# A minibinder for TraB

The target is the conjugal transfer protein TraB from Streptomyces.

Target sequence: MTEIALTSDQNNYRAVQRKLHIFTQAMDAASSELSVVVRRMYQHAKTVSATADQLGDADGDEKYVDLTNLVAQALTEAAVATARTRNAAMEAAEASKAARESHRNKYAALDDVRTTRTTKTPKPGFWAY

Starting binder: EEEEEEEERRRRRRRRRREGGGDDDDDVAIEEVFEQKDEVAFFFEKNKKKVKKAYELAKKIGGGGDDDEEEIEELAIPIDDIAPPIFNAMRNF

Structure prediction before any mutation:
């Protein structure tokens, strides 16, 4: 079954462009949110580590000091995992942006037929999607 | 008009793959986007597991018979509040 030449090539071109643009924006937003999470996790790991130091300085229970340090380590490892997810979202946004440019370069002629358009011209704001 | 566009998008947006060597570079670029989407989903799920593990350990310190729960609650990170934009982005693509 073949779909390469659909009835409205111009509509297909614009739909693909919009979808890639929306995905790029979503991945950039996800990367931004994950950056905040990474900072907060490192902050919490530092706070927990400082708590362990205070317990040790006050001759607190060694088991409690060790357990508190394990929490700090787990938070640091979680921050690393979150940073990897942030990086993946950044790479997905870059890939989507590159795909959008490649698609535009190949198919821009379909959108550039305005010199042959009919008498009906859409208003400029109509294409803002 | 939105219903008309929405139904056309749903019914006709189905794109079939084309088999053949030496084809368009944009098909390869778009396939890369789908692979990157899968990578994001994979790392996101691993991230959630590690965050959950850290949160459970923090609660054990607070629940181990100690009485100052306010300090322990500040150490907790609400995972569900952090994830919604990511989940929506992955679902909507």
């Amino acid at each position: 079954m073949t779909e390469i030449a659909l009835t409205s090539d111009q509509n297909n071109y614009r739909a693909v462009q919009r979808k890639l643009h929306i995905f790029t924006q979503a991945m950039d937003a996800a990367s931004s949110e994950l950056s905040v999470v990474v900072r907060r996790m490192y902050q919490h790991a530092k706070t927990v580590s400082a708590t362990a130091d205070q317990l040790g300085d006050a001759d607190g229970d060694e088991k409690y000091v060790d357990l508190t340090n394990l929490v700090a380590q787990a938070l640091t490892e979680a921050a690393v995992a979150t940073a990897r997810t942030r990086n993946a979202a950044m790479e997905a946004a870059e890939a989507s942006k590159a795909a959008r440019e490649s698609h535009r370069n190949k198919y821009a002629a379909l959108d550039d037929v305005r010199t042959t358009r009919t008498t009906k011209t859409p208003k400029p704001g109509f294409w803002a999607y | 008009e939105e219903e008309e566009e929405e139904e056309e998008r749903r019914r006709r947006r189905r794109r079939r793959r084309r088999e053949g060597g030496g084809d368009d570079d944009d098909d390869v670029a778009i396939e890369e986007v789908f692979e990157q989407k899968d990578e994001v989903a994979f790392f996101f799920e691993k991230n959630k597991k590690k965050v959950k593990k850290a949160y459970e350990l923090a609660k054990k310190i607070g629940g181990g018979g100690d009485d100052d729960e306010e300090e322990i609650e500040e150490l907790a990170i609400p995972i569900d509040d952090i994830a919604p934009p990511i989940f929506n982005a992955m679902r909507n693509f």

All structures and changes in binding described here come from computation, not measurement.

## The binder's tail and helices

What does F93Y do at the binder's last residue? The baseline is the starting design, which has no reliable pose, so F93 has no known partner.

Prediction: Computed binding goes down. The mutant has no trustworthy pose either, so contacts cannot explain the effect of the added hydroxyl.

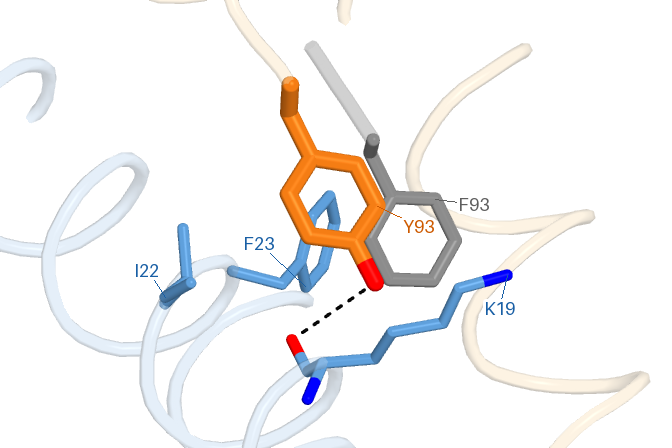
F93Y near target K19, I22 and F23, with the old side chain gray, the new one orange and target residues blue. Each close-up shows one of several predicted models, with close polar atoms joined by dashes; the discussion ignores those that don't recur across predictions.

How does E74N fare in binder helix 3, where E74 has no established contact?

Prediction: Computed binding is about the same, and the baseline stays. N74 makes no consistent contact with the target, which may be why losing the charge matters little.

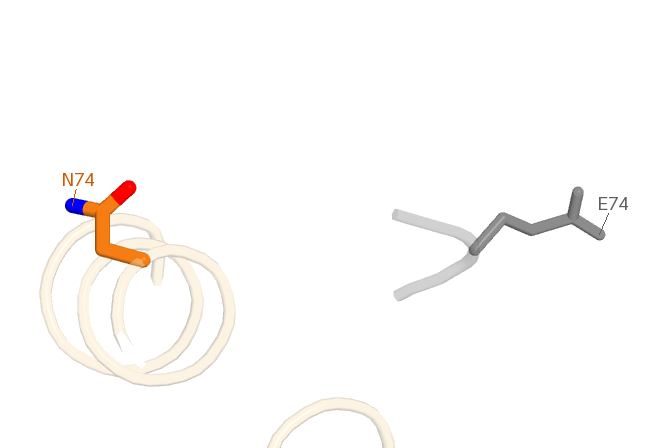
E74N, with the old binder laid onto the new pose and no target residue close enough to draw.

What follows from R18K/K50R, in binder helices 1 and 2? Neither original residue can be placed reliably against the target.

Prediction: Predicted affinity falls. Both edits keep a positive charge, and with the pose still uncertain, the loss cannot be traced to either.

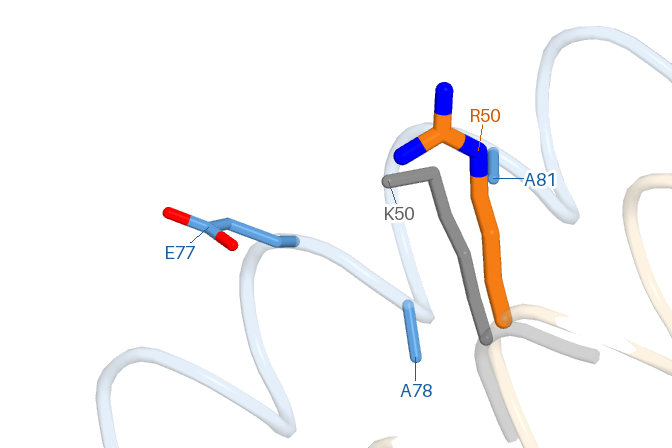
K50R near target E77, A78 and A81.

## The middle of binder helices 2 and 3

What happens with F43Y, in binder helix 2? F43 has no defined partner in the baseline.

Prediction: There is a large predicted gain, and this mutant becomes the baseline. The binder now has a credible pose, with Y43 resting against target R84, T85 and A88 and making a backbone hydrogen bond with T85. A side chain with a polar tip may suit this partly polar patch better than phenylalanine does.

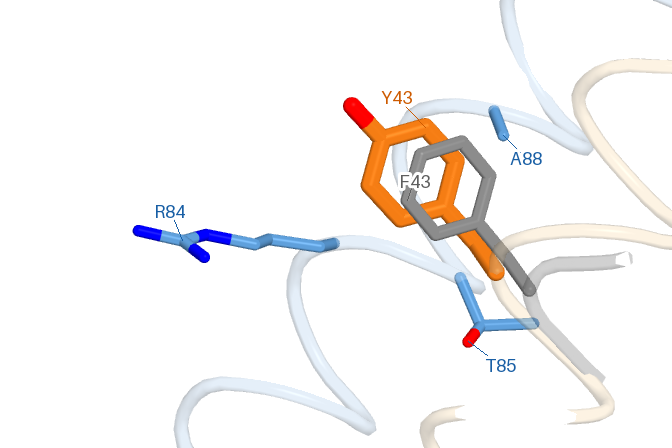
F43Y beside target R84, T85 and A88.

And N47Y, one turn further along? Binder N47 lies against target A81 and T82 and hydrogen-bonds to T82.

Prediction: Computed binding goes down, so N47 stays. Y47 touches the same residues but lacks the hydrogen bond. The site probably prefers a compact polar group to a bulky ring.

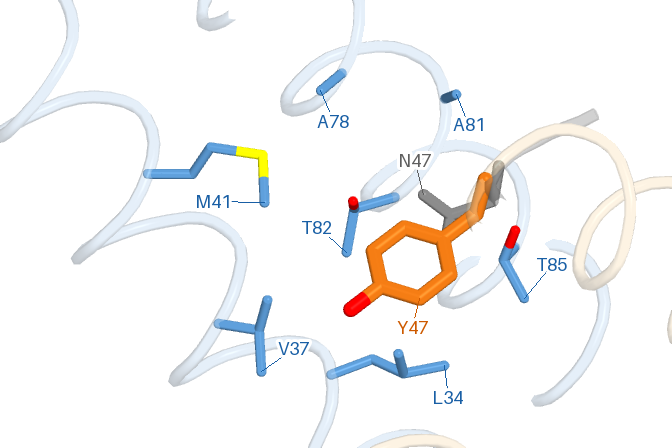
N47Y among target L34, V37, M41, A78, A81, T82 and T85.

What comes of Y43Q/P78D? Binder Y43 contacts target R84, T85 and A88, while P78, in helix 3, leans on target V37.

Prediction: Predicted affinity rises, and both edits enter the baseline. Q43 keeps the tyrosine's contacts, including the backbone hydrogen bond, and D78 forms a salt bridge with target R40. Binder E71 trades its hydrogen bond to target H44 for a salt bridge with R40, and binder D68 bonds to H44 instead. Binder L75 leaves H44, and binder K46 approaches the like-charged target R84.

The new charge pairs could help, as could removing a proline from a helix, but neither edit can be credited alone.

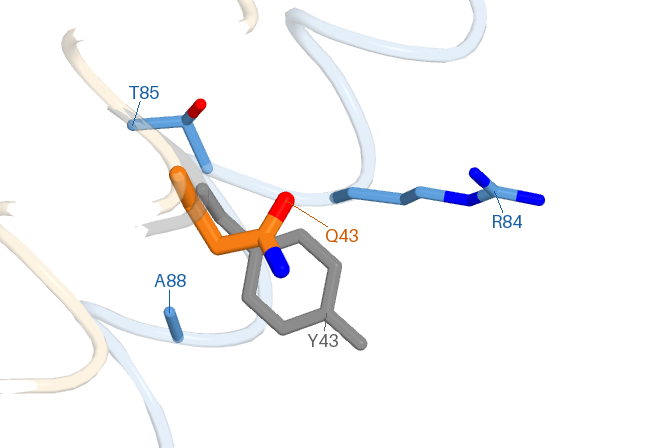
Y43Q beside target R84, T85 and A88.

## The flanks of the interface

What does F93N do to the binder's tail, where F93 now rests on target K19 and L20?

Prediction: The result is a predicted loss. N93 only grazes K19, and a small amide probably cannot replace the ring's nonpolar contact. Tyrosine also fared worse here, though in a design without a reliable pose.

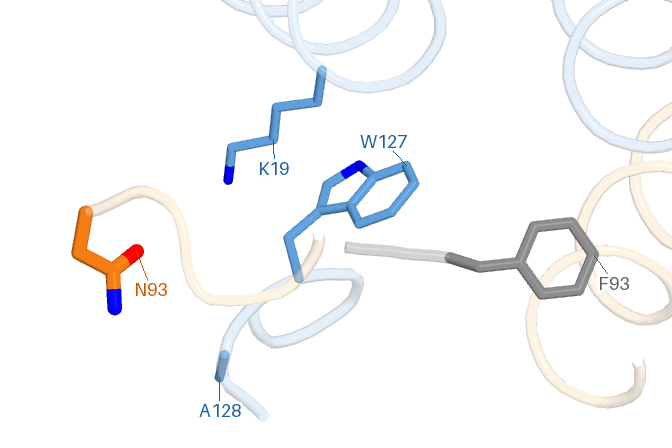
F93N near target K19, W127 and A128, with the old binder laid onto the new pose.

How does A29L fare early in binder helix 2, where A29 touches target A99?

Prediction: Predicted affinity holds about steady, and the edit is not kept. L29 reaches target A98 as well as A99, and binder D26 gains a salt bridge with target K106. There seems to be room for leucine but little reward for it.

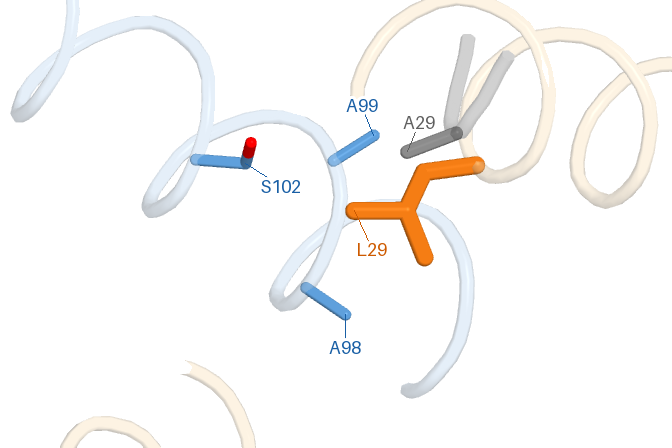
A29L beside target A98, A99 and S102.

What follows from E39K/I86T? Binder E39, in helix 2, just brushes target A88, while I86, in helix 3, sits against target M27 and A30.

Prediction: Computed binding goes down sharply, and the pose is no longer reliable. Threonine may be too polar for the M27 patch, or lysine may be unwelcome near target R84. The edits came together, so either or both could be responsible.

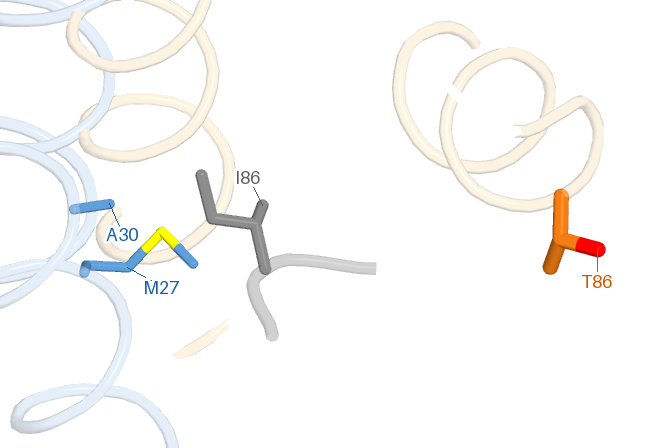
I86T near target M27 and A30, with the mutant laid onto the earlier design's pose.

What about L57V, late in binder helix 2, where L57 contacts target L70?

Prediction: Computed binding barely moves, so L57 stays. V57 touches target L70, V71 and A74. Binder K53 gains a salt bridge with target E77, while binder A54 loses contact with target L75. These small rearrangements may offset one another.

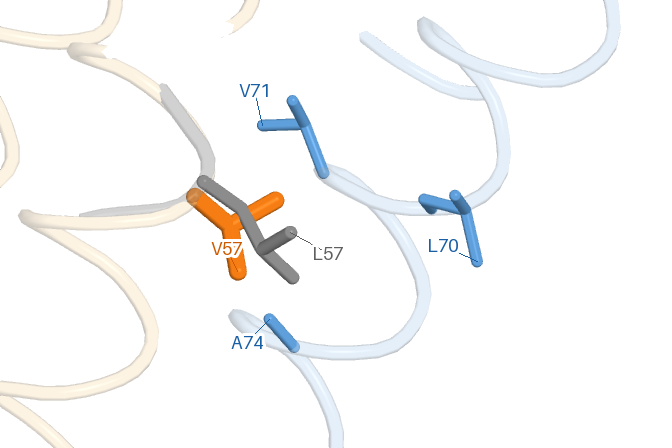
L57V beside target L70, V71 and A74.

What does M90I do near the end of binder helix 3, where M90 lies against target F23?

Prediction: Predicted affinity is essentially unchanged, and the baseline stands. I90 makes only glancing contact with F23, while binder V51 picks up target M41. Close packing from position 90 appears dispensable, or else is compensated elsewhere.

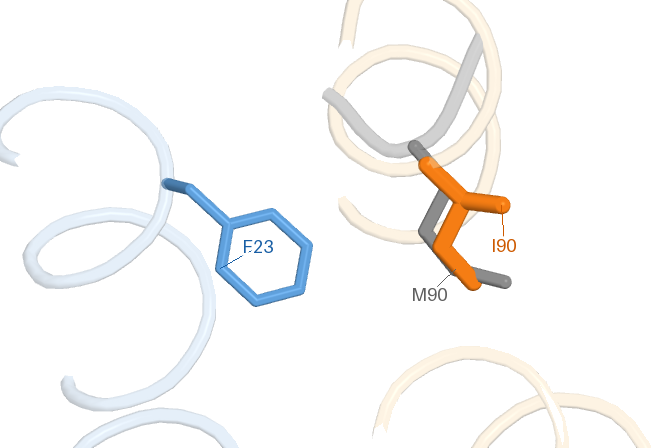
M90I beside target F23.

## Around the target's arginines

How does D24L/D78R fare? Binder D24, in a loop, hardly reaches target Y107, and D78 forms a salt bridge with target R40.

Prediction: Computed binding stays about level, and neither edit is kept. L24 has no lasting target contact. R78 lies along target V36 and V37, with its positive charge close to R40. Binder D26 pairs with target K106, and binder V51 meets target M41. The added contacts may make up for the charge reversal; either way, the D78 salt bridge does not look essential.

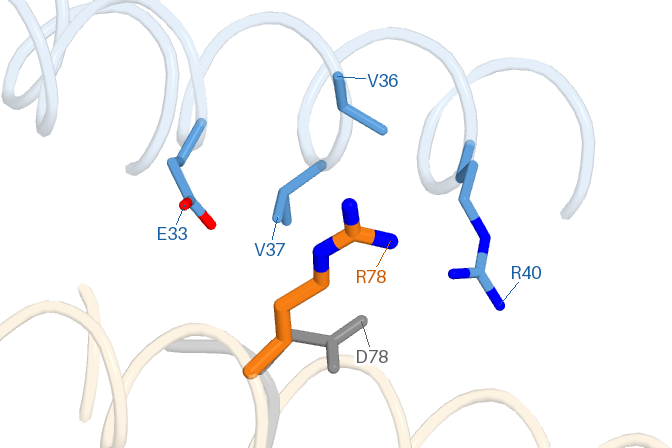
D78R near target E33, V36, V37 and R40.

What happens with Q43R? Binder Q43 rests on target R84, T85 and A88, with the backbone hydrogen bond to T85.

Prediction: There is no clear predicted gain or loss, so Q43 remains. R43 preserves those contacts but brings a like charge near R84, from which binder K46 withdraws. Binder E71 loses its salt bridge with target R40, and binder D26 touches target H103. Tyrosine, glutamine and arginine all make the same contacts here, suggesting that a long side chain with a polar end matters more than its exact identity.

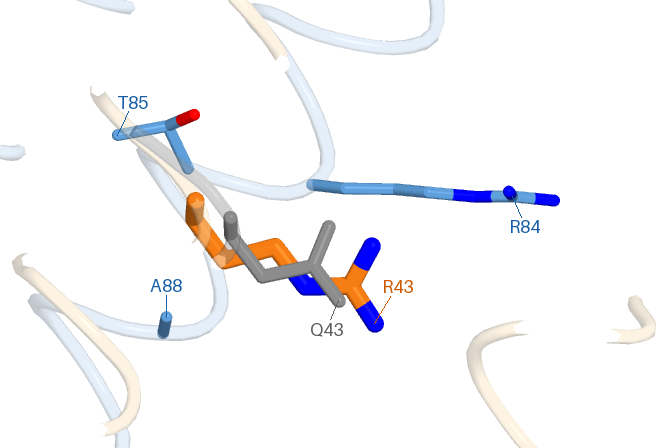
Q43R beside target R84, T85 and A88.

And E71N, in binder helix 3? E71 pairs with target R40 and lies against target H44.

Prediction: Predicted affinity hardly changes, and the baseline is retained. N71 still touches H44 but loses the salt bridge, and binder F93 slips off target K19. With binder D78 still available to R40, the charge at 71 may be redundant.

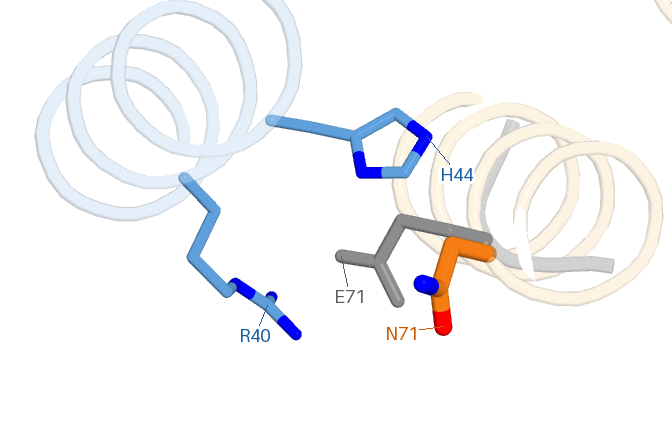
E71N beside target R40 and H44.

What comes of Q43Y/I82V? Binder Q43 contacts target R84, T85 and A88, and I82, in helix 3, sits on target A30, E33 and L34.

Prediction: Predicted affinity falls, and both edits are dropped. Y43 keeps R84, T85 and the backbone hydrogen bond but misses A88, while V82 retains the isoleucine's partners. The hydrogen bond to target H44 passes from binder D68 to E71, binder V51 gains target M41, and binder F93 loses target K19. A poorer fit at 43 or thinner packing at 82 could explain the loss.

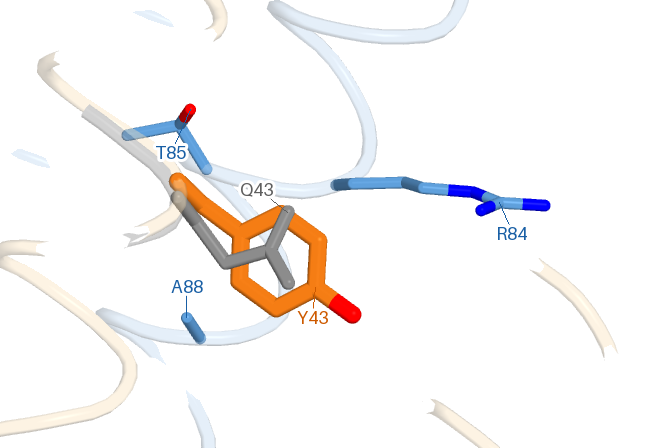
Q43Y beside target R84, T85 and A88.

## The target's F23 region and the binder's first helix

What does V33Q do in binder helix 2, where V33 nestles among target F23, A95 and S96?

Prediction: A large predicted loss follows, and the pose shifts. Q33 touches target L20, F23 and S96 but not A95, and binder Q36 comes away from target E91. A longer, polar side chain probably fits badly in this snug, largely nonpolar spot and displaces the helix.

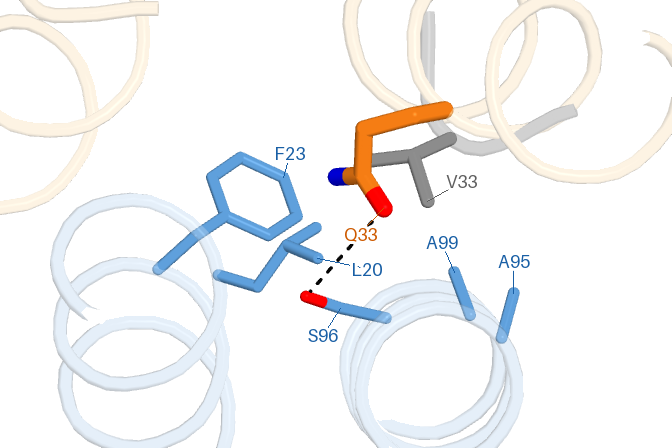
V33Q among target L20, F23, A95, S96 and A99.

How does I30F fare one turn earlier, where binder I30 only skims target V16 and A99?

Prediction: Computed binding is much as before, so I30 stays. F30 settles against target V16, L20 and A99. Binder D23 gains a backbone hydrogen bond with target K106 and binder D26 a hydrogen bond with target Y107, while binder F93 loses target K19. The contacts do not explain why this fuller packing brings no predicted gain.

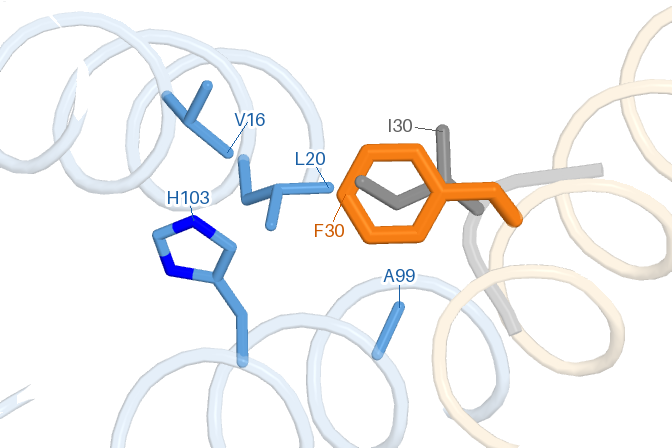
I30F among target V16, L20, A99 and H103.

What about R18L, in binder helix 1, where R18 has no regular target contact?

Prediction: Predicted affinity is about the same, and the edit is not kept. L18 also stays clear of the target, although binder D26 gains a salt bridge with target K106. The position probably lies outside the interface.

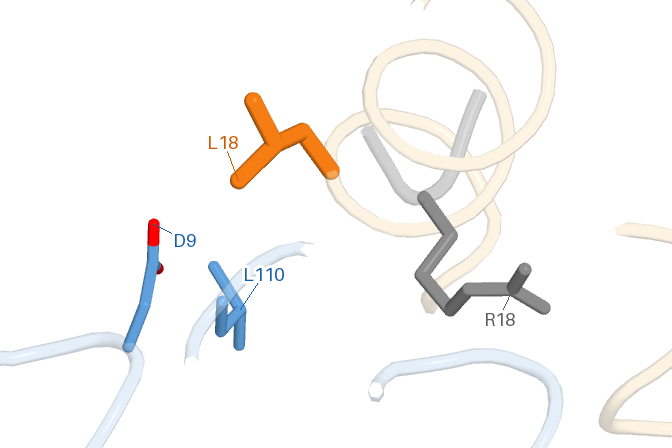
R18L with target D9 and L110, the old binder laid onto the new pose.

What happens with I86V, in binder helix 3, where I86 rests on target M27 and A30?

Prediction: Computed binding goes up, and this mutant becomes the baseline. V86 keeps M27 but no longer touches A30, so added contact does not explain the gain. A smaller side chain may let the helix seat more comfortably. Unlike the similarly sized threonine tried alongside E39K, valine keeps the position nonpolar.

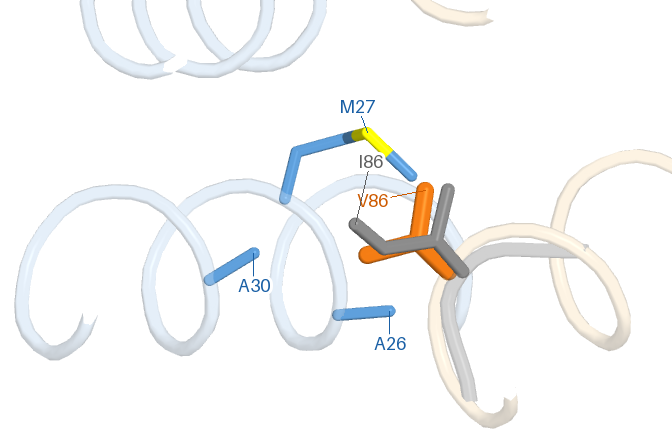
I86V beside target A26, M27 and A30.

## The whole interface

The best design overall carries F43Q/P78D/I86V. Its computed binding is far above that of the start, and its interface is modelled with confidence.

Final binder: EEEEEEEERRRRRRRRRREGGGDDDDDVAIEEVFEQKDEVAFQFEKNKKKVKKAYELAKKIGGGGDDDEEEIEELAIDIDDIAPPVFNAMRNF

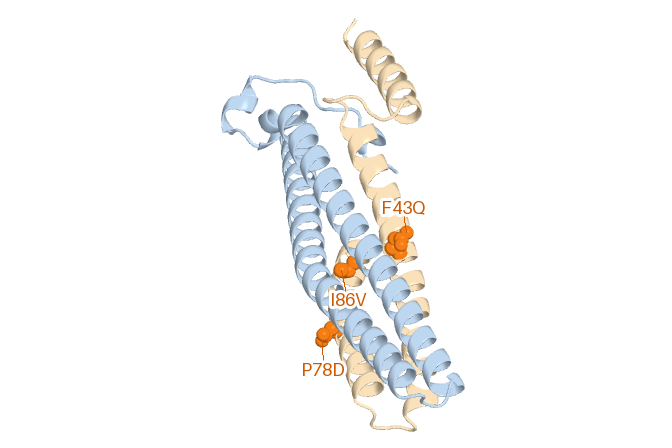
The final complex, with the target pale blue, the binder pale orange and side chains that differ from the start as orange spheres.

What does this target want from a binder? The predictions favor two helices laid along its helical surface. In binder helix 2, they favor a compact nonpolar residue at 33 against target F23, A95 and S96, a long polar-tipped one at 43 over target R84, T85 and A88, and a small hydrogen-bonding one at 47 for target T82. Binder L57 and I61 extend the nonpolar contact to target L70 and V71.

In helix 3 and the tail, they favor valine at 86 on target M27, and keeping I82 by target L34 and F93 by target L20 and F23. Binder E71, E74 and D78 surround target R40 in the final model, though the charges at 71 and 78 each appear replaceable. Binder positions 18, 29, 30, 57 and 90 tolerate the edits tried.

The predictions argue against glutamine at 33, a bulky ring at 47 and a small polar residue at 93. E39K/I86T and Q43Y/I82V are also best avoided, although the responsible edit in each pair is unknown.